# Designing a nanobody against a bacterial RidA protein

The target is a bacterial protein of the RidA family. Its binding site is built from surface loops, where aromatic and aliphatic side chains lie beside exposed backbone. All structures and binding outcomes here are computational estimates, and none has been measured.

Target sequence: MTHFERIDPEGDFPYLMGAYSHGVKVPLPGADLIFLTGQKAVDSAGHVIAPGDPEKQTEYVFENTRKLLEAAGATMEHVVKAQIYVLNMQDFPIISKVRNRYFENVRPASVMVQVGALAKPGCVVEVAVTAVVPHR

Starting nanobody: QVQLQESGGGLVQAGGSLRLSCAASGNTSSIYAMGWYRQAPGKEREFVAAIARDRPPKYADSVKGRFTISRDNAKNTVYLQMNSLKPEDTAVYYCASNDNFYWGQGTQVTVSS

Structure prediction before any mutation:
Amino acid sequence: MTHFERIDPEGDFPYLMGAYSHGVKVPLPGADLIFLTGQKAVDSAGHVIAPGDPEKQTEYVFENTRKLLEAAGATMEHVVKAQIYVLNMQDFPIISKVRNRYFENVRPASVMVQVGALAKPGCVVEVAVTAVVPHR
Amino acid sequence: QVQLQESGGGLVQAGGSLRLSCAASGNTSSIYAMGWYRQAPGKEREFVAAIARDRPPKYADSVKGRFTISRDNAKNTVYLQMNSLKPEDTAVYYCASNDNFYWGQGTQVTVSS
């Protein structure tokens, strides 16, 4: 028996060509702990959505995050930590506006940092979340 | 570094079959998964099929039941068996590996009616 399950979403998600998953769910006493792989604005065909556009990309990333959480039995309100990687910190007002819309009622722990590059050219933002889902 | 070389493309009539090959060389121990993408004239490149070690293969909906991907680990080669070909399968077919970091040059597949 493994100590976690892999999250395997259906729909418009890319086939992952590396040794990683879209996320993992770790069953613990009283709750499940969920780690999602960093989401980028890339569709299931491998296309970058709205290259270089931080607003559209952040919206796409948060919608994919919401869909992955749903596939794992969670919602955005279960998010406890968000790690946000940006290519250009001058995009902060736009990226944070979209983030605030999605997190306004849950207010998770958060970090936003500028990085030298993201792994997919044309992507300007990447978000990885951690969620906790209480058992019934 | 990984190099990918596709082969097996060509002209075929609708309803026919082709088998594409992608041979990997270089640091092949770094390869977890290999896949096929295609690009038709005037269209964006799209996913076709992929296979990884210890995972079932995955196919685009448009090719399910007609295409089969397989892997020969001893030869570091993946194959795409394409049956019941249609004119809309006409495209340049590309092989990719290492989280789509490495790509081959592509092989042309033309399906005539």

Residues are numbered sequentially along each chain, not by an antibody scheme, and belong to the nanobody unless marked as the target's. At the start, CDR1 lies against target Met17, Gly18 and Ala19, CDR2 surrounds target Tyr15, and CDR3 reaches target Met17 and Tyr20. The framework touches target Tyr15 and His47. Each round is compared with the baseline, the best design so far.

## Round 1: Gly35Tyr/Asp99Ile

Gly35 in CDR1 grazes target Met17. Asp99 in CDR3 packs against and hydrogen-bonds to target Met17 and Tyr20. The pair is predicted to be strongly deleterious, and no reliable binding mode emerges. Isoleucine cannot form side-chain hydrogen bonds, and tyrosine may not fit in the space of a glycine.

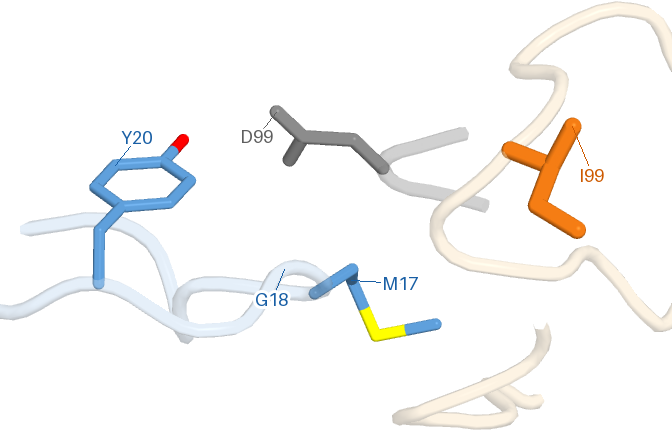
Asp99Ile is overlaid on the starting pose near target Met17, Gly18 and Tyr20, with the old side chain gray, the new one orange and the target blue. Dashes in these pictures mark polar contacts in a single prediction; a bond that most other predictions lack is treated as absent in the text.

## Round 2: Ile31Val/Asn100His

Ile31 has no consistent target contact, while Asn100 brushes target Met17. This combination is computed to be favorable and becomes the baseline.

His100 packs against target Met17 and Gly46 and forms a backbone hydrogen bond with target Lys120. Arg45 gains a bond to the backbone of target Ala45, and Asp99 now bonds to the target Met17 backbone through its side chain. Val31 stays clear of the target, so the imidazole's added surface is the likelier cause, though it is not tested alone.

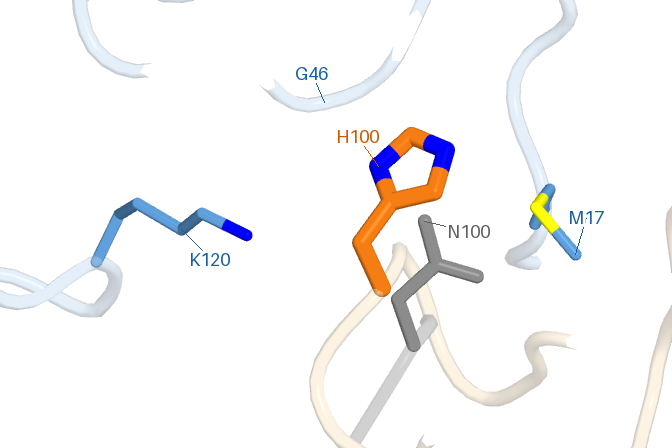
Asn100His is shown with target Met17, Gly46 and Lys120.

## Round 3: Asp99Leu/His100Thr

Asp99 hydrogen-bonds to target Met17 and Tyr20, and His100 touches target Met17, Gly46 and Lys120. Replacing both is predicted to be highly deleterious, leaving the complex poorly defined. As in round 1, a hydrocarbon displaces the carboxylate, which suggests that its polar contacts matter. Losing the histidine ring may add to the cost.

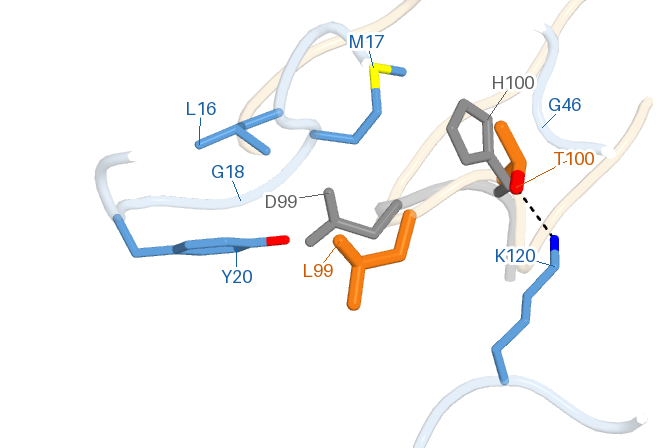
Asp99Leu/His100Thr appears beside target Met17, Tyr20, Gly46 and Lys120.

## Round 4: Tyr32Thr/Arg55Leu

Tyr32 covers target Gly18 and Ala19. Arg55 packs against target Tyr15 and hydrogen-bonds to the backbone of target Leu16. The result is computed to be very unfavorable, with no dependable pose. Threonine may be too short to cover the loop, and leucine lacks arginine's hydrogen-bond donors.

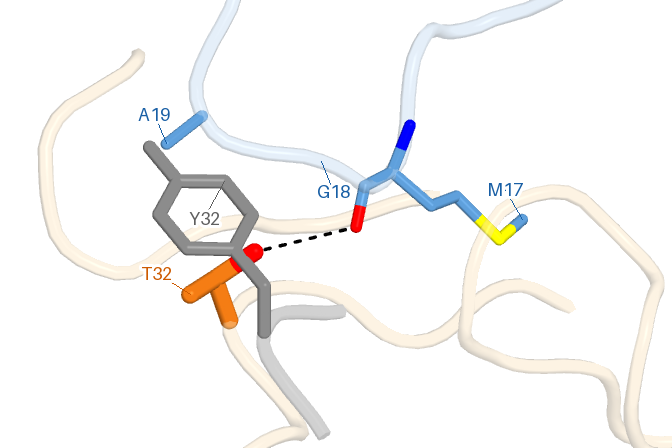
Tyr32Thr is drawn with target Met17, Gly18 and Ala19.

## Round 5: Tyr32Leu/Ala33Ser

Tyr32 rests on target Gly18 and Ala19, and Ala33 on target Met17. These substitutions are predicted to be deleterious. Both packing contacts survive, and Ser33 adds a hydrogen bond to the target Met17 backbone, so the contacts do not explain the decline. Burying a hydroxyl may cost more than its bond repays.

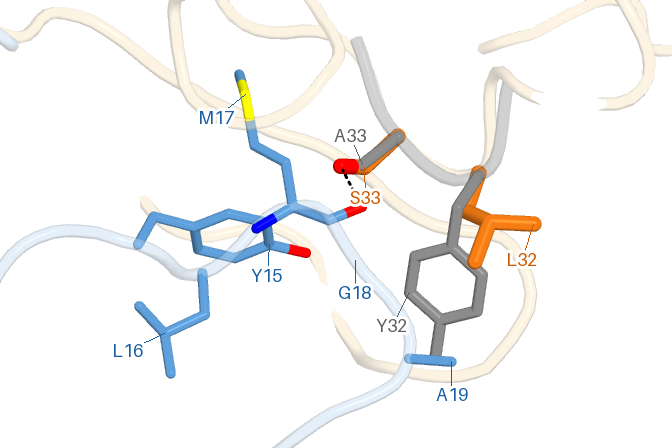
Tyr32Leu/Ala33Ser faces target residues Tyr15 through Ala19.

## Round 6: Ala52Met/Lys58Phe

Ala52 and Lys58 both pack against target Tyr15. Ala52 also makes a backbone hydrogen bond with it, while Lys58 bonds to the backbone of target Phe13. The change is computed to be strongly unfavorable, and the nanobody cannot be placed with confidence. Methionine may crowd the tyrosine, and phenylalanine cannot replace the lysine's hydrogen bond.

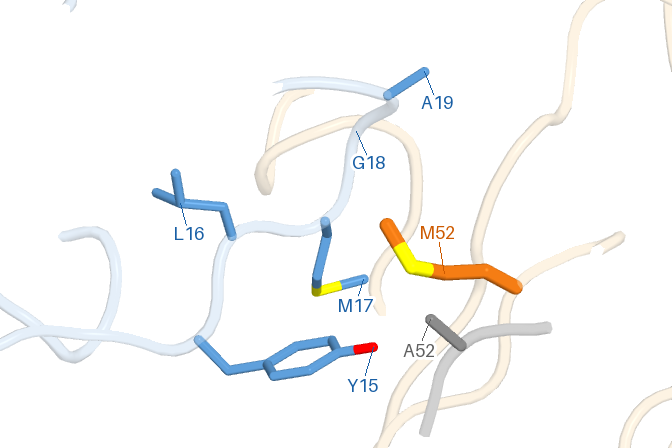
Ala52Met is shown against target residues Tyr15 through Ala19.

## Round 7: Ala52Pro/Phe101Leu

Ala52 packs and bonds with target Tyr15, whereas Phe101 only skims target Ala119. The pair is predicted to be neutral and is not retained.

Pro52 hardly reaches target Tyr15, Arg55 loses target Tyr15 and Leu16, and Lys58 loses target Phe13. In exchange, Leu101 packs against target Pro121, and Tyr32, Ala33 and Tyr37 gain contacts with target Met17. Gains and losses appear to cancel.

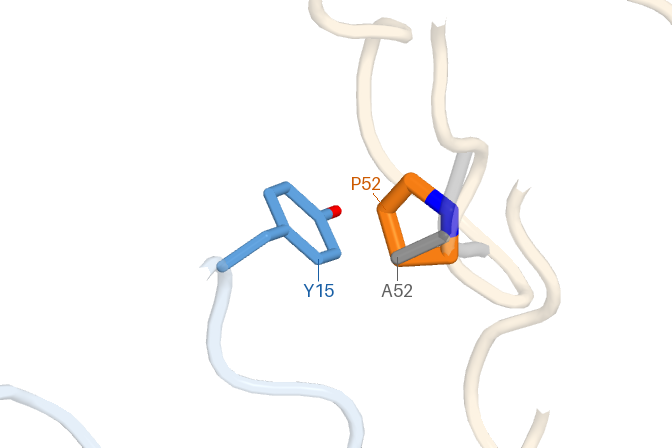
Ala52Pro is drawn beside target Tyr15.

## Round 8: Arg55Glu/Ala96Met

Arg55 engages target Tyr15 and Leu16, and Ala96 lightly touches target Met17. This variant is predicted to be severely deleterious and has no credible pose. Glutamate reverses the charge and cannot donate a hydrogen bond to a backbone carbonyl. The added bulk at position 96 may also interfere.

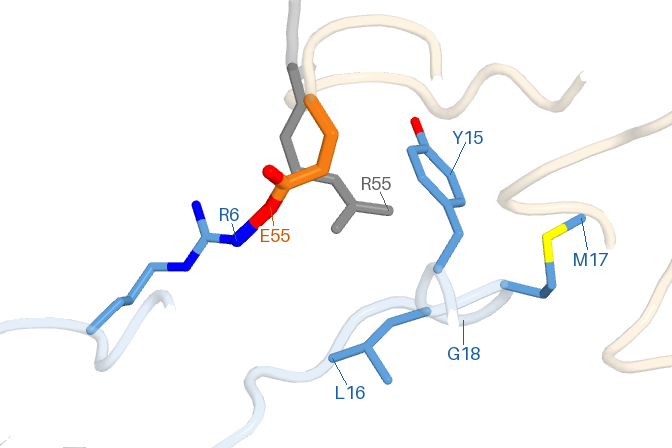
Arg55Glu appears with target Arg6, Tyr15, Leu16, Met17 and Gly18.

## Round 9: Ile51Phe/Pro56Val

Ile51 and Pro56 make only glancing contact with target Tyr15. Substituting them is computed to be highly unfavorable, with no clear binding mode. Such faint contacts cannot explain this, but position 51 usually points into the nanobody, where a phenyl ring could distort CDR2.

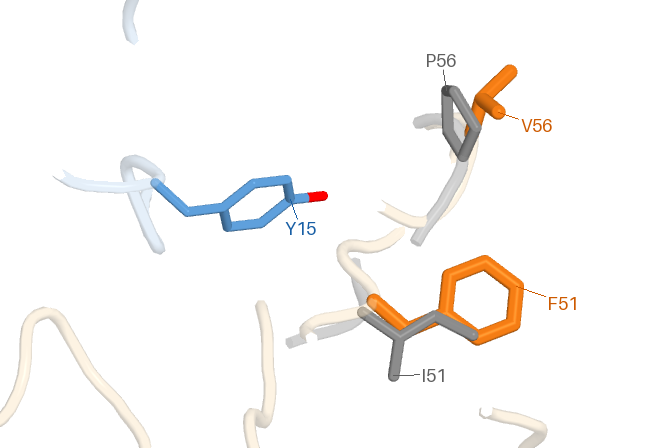
Ile51Phe/Pro56Val is shown near target Tyr15.

## Round 10: Pro56Tyr/Ser97Leu

Pro56 grazes target Tyr15, and Ser97 grazes target Met17. The prediction is strongly deleterious, and the complex is left uncertain. Neither old residue contributes much contact, so the larger side chains may instead disturb the shapes of CDR2 and CDR3.

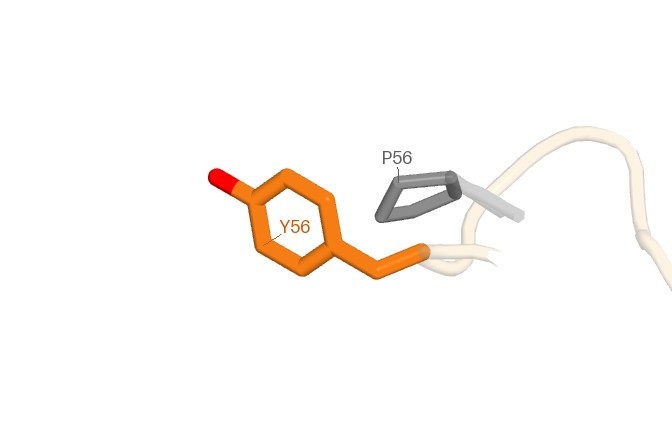
Pro56Tyr is shown with no target residue close enough to draw.

## Round 11: Tyr32Ile/Ala33Val

Tyr32 and Ala33 lie along target Met17, Gly18 and Ala19. Their replacement is computed to be very unfavorable and yields no trustworthy pose. Both new residues branch at the beta carbon, and bulk so near the backbone may keep CDR1 from settling against the target loop.

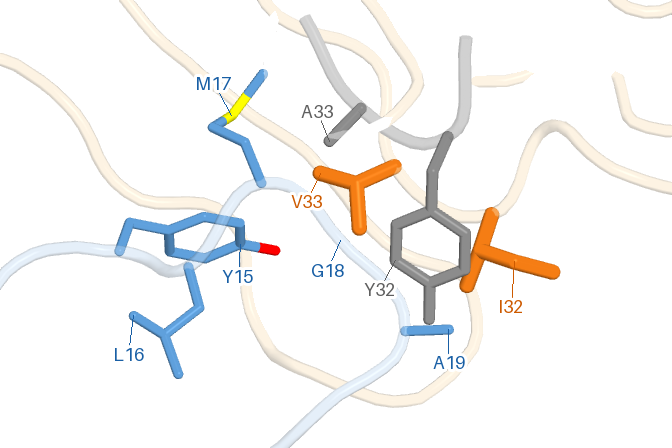
Tyr32Ile/Ala33Val lies beside target residues Tyr15 through Ala19.

## Round 12: Ala52Leu/His100Gln

Ala52 adjoins target Tyr15, while His100 meets target Met17, Gly46 and Lys120. Together the substitutions are predicted to be strongly deleterious, with no convincing placement. Leucine, like methionine in round 6, may be too large for position 52, although losing the histidine could also contribute.

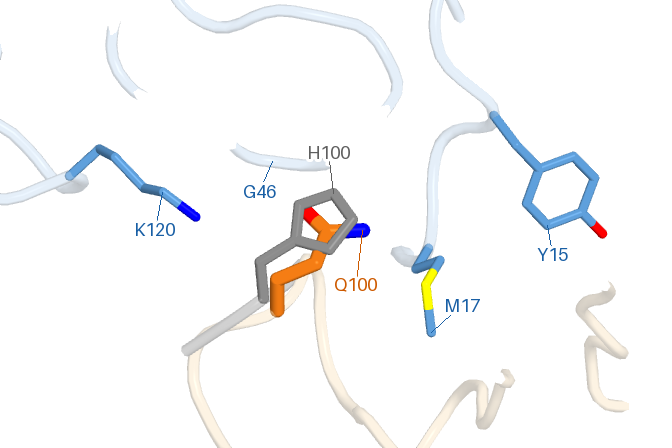
His100Gln is drawn with target Tyr15, Met17, Gly46 and Lys120.

## Round 13: Ala52Asp/Pro56Ile

Ala52 packs and bonds with target Tyr15, which Pro56 only brushes. The effect is predicted to be neutral, so the baseline stands.

Both new residues merely graze target Tyr15, and Arg55 and Lys58 lose the same contacts as in round 7. CDR1 seems to compensate: Tyr32 packs against target Met17, while Ala33 gains a backbone bond to it and packs against target Tyr15. Proline is evidently not essential at position 56.

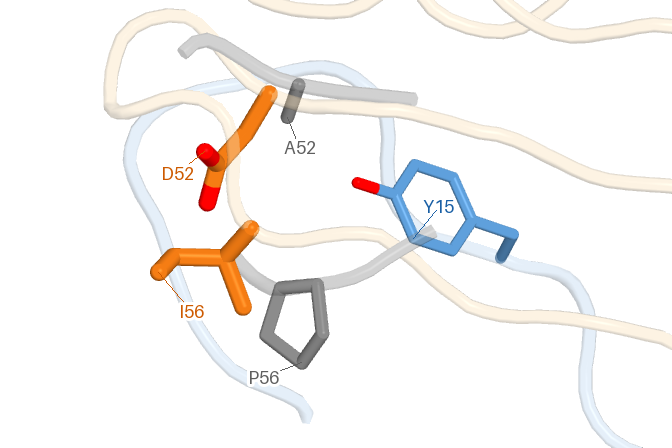
Ala52Asp/Pro56Ile appears next to target Tyr15.

## Round 14: Tyr32Arg/Ala52Gly

Tyr32 packs against target Gly18 and Ala19, and Ala52 against target Tyr15. The pair is predicted to be beneficial and is carried forward.

Arg32 preserves the tyrosine's packing, Gly52 keeps the backbone hydrogen bond to target Tyr15, and framework Tyr37 now reaches target Met17. Removing the methyl group may allow a closer approach, while arginine's long chain can lie along the loop. Their separate contributions are unknown.

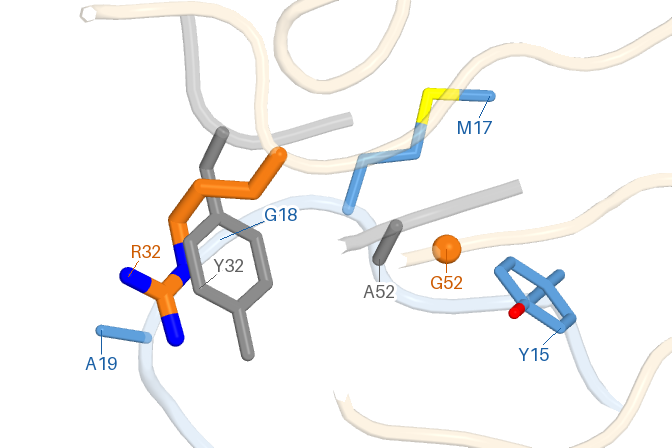
Tyr32Arg/Ala52Gly is shown with target Tyr15, Met17, Gly18 and Ala19.

## Round 15: Arg55Tyr/Ala96Thr

Arg55 now packs against target Tyr15 and Leu16 and bonds to the backbone of target Tyr20. Ala96 skims target Met17. The combination is computed to be unfavorable.

Tyr55 keeps those contacts and adds a backbone bond to target Tyr15, and Thr96 remains peripheral. However, Tyr37 loses target Met17, and Lys58 loses a bond to the backbone of target Gly11. A good local fit may thus shift the wider interface.

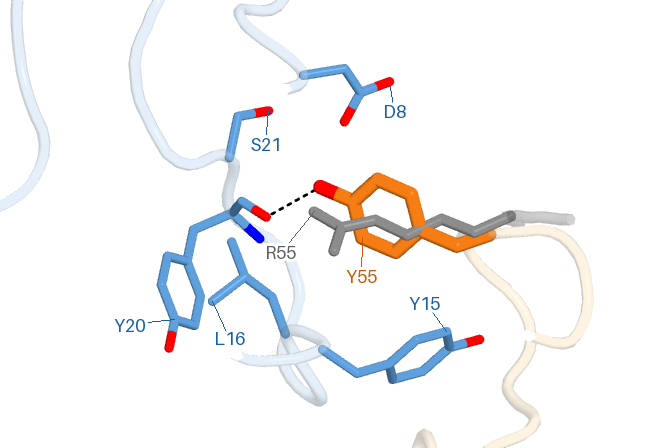
Arg55Tyr is drawn among target Asp8, Tyr15, Leu16, Tyr20 and Ser21.

## Round 16: Met34Ile/Ile51Val

Met34 and Ile51 have only marginal contact with target Met17 and Tyr15, respectively. These substitutions are computed to be favorable and are kept. The contacts remain marginal and do not account for the gain. Both positions usually face the nanobody core, so repacking may better support CDR1 and CDR2.

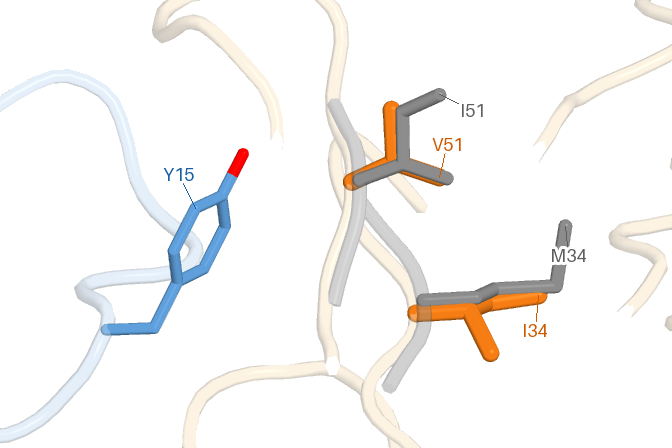
Met34Ile/Ile51Val is shown near target Tyr15.

## The resulting design

The best design carries Ile31Val/Tyr32Arg/Met34Ile/Ile51Val/Ala52Gly/Asn100His. It is predicted to be far better than the starting nanobody, although confidence in its modelled interface is only moderate.

Final nanobody: QVQLQESGGGLVQAGGSLRLSCAASGNTSSVRAIGWYRQAPGKEREFVAAVGRDRPPKYADSVKGRFTISRDNAKNTVYLQMNSLKPEDTAVYYCASNDHFYWGQGTQVTVSS

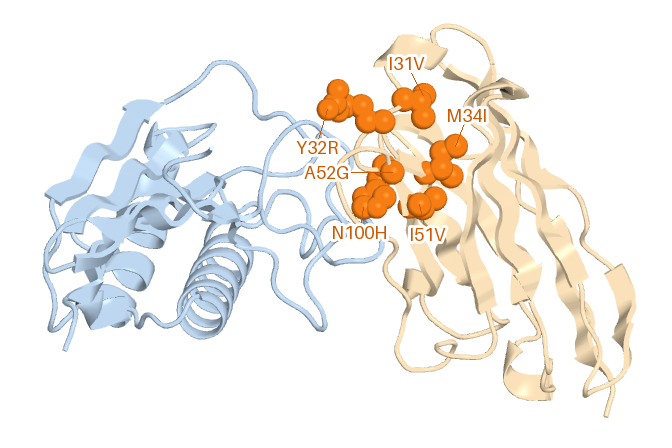
The final complex shows the target in pale blue, the nanobody in pale orange and the substituted side chains as orange spheres.

## What the target wants from a binder

The predictions favor enclosing target Tyr15 and Met17 while hydrogen-bonding to the surrounding backbone. Since substitutions come in pairs, each positional preference is an inference.

Around target Tyr15, they favor small residues at 33 and 52, with Ala50 also packing there. Long hydrogen-bond donors, Arg55 and Lys58, lie against the ring and reach the target backbone. Around target Met17, Tyr37 supplies packing and Asp99 supplies bonds to both that backbone and target Tyr20. Arg32 covers target Gly18 and Ala19, while His100 and Arg45 engage the target's Ala45–His47 loop. Behind the interface, the aliphatic Ile34 and Val51 are favored.

The predictions argue against hydrophobic replacements for Asp99, Arg55 or Lys58, an acid at 55, beta-branching at 32 or 33, and bulky residues at 35, 51, 52, 96 or 97. Glu44 remains close to the like charge of target Asp43, a possible liability that is left untested.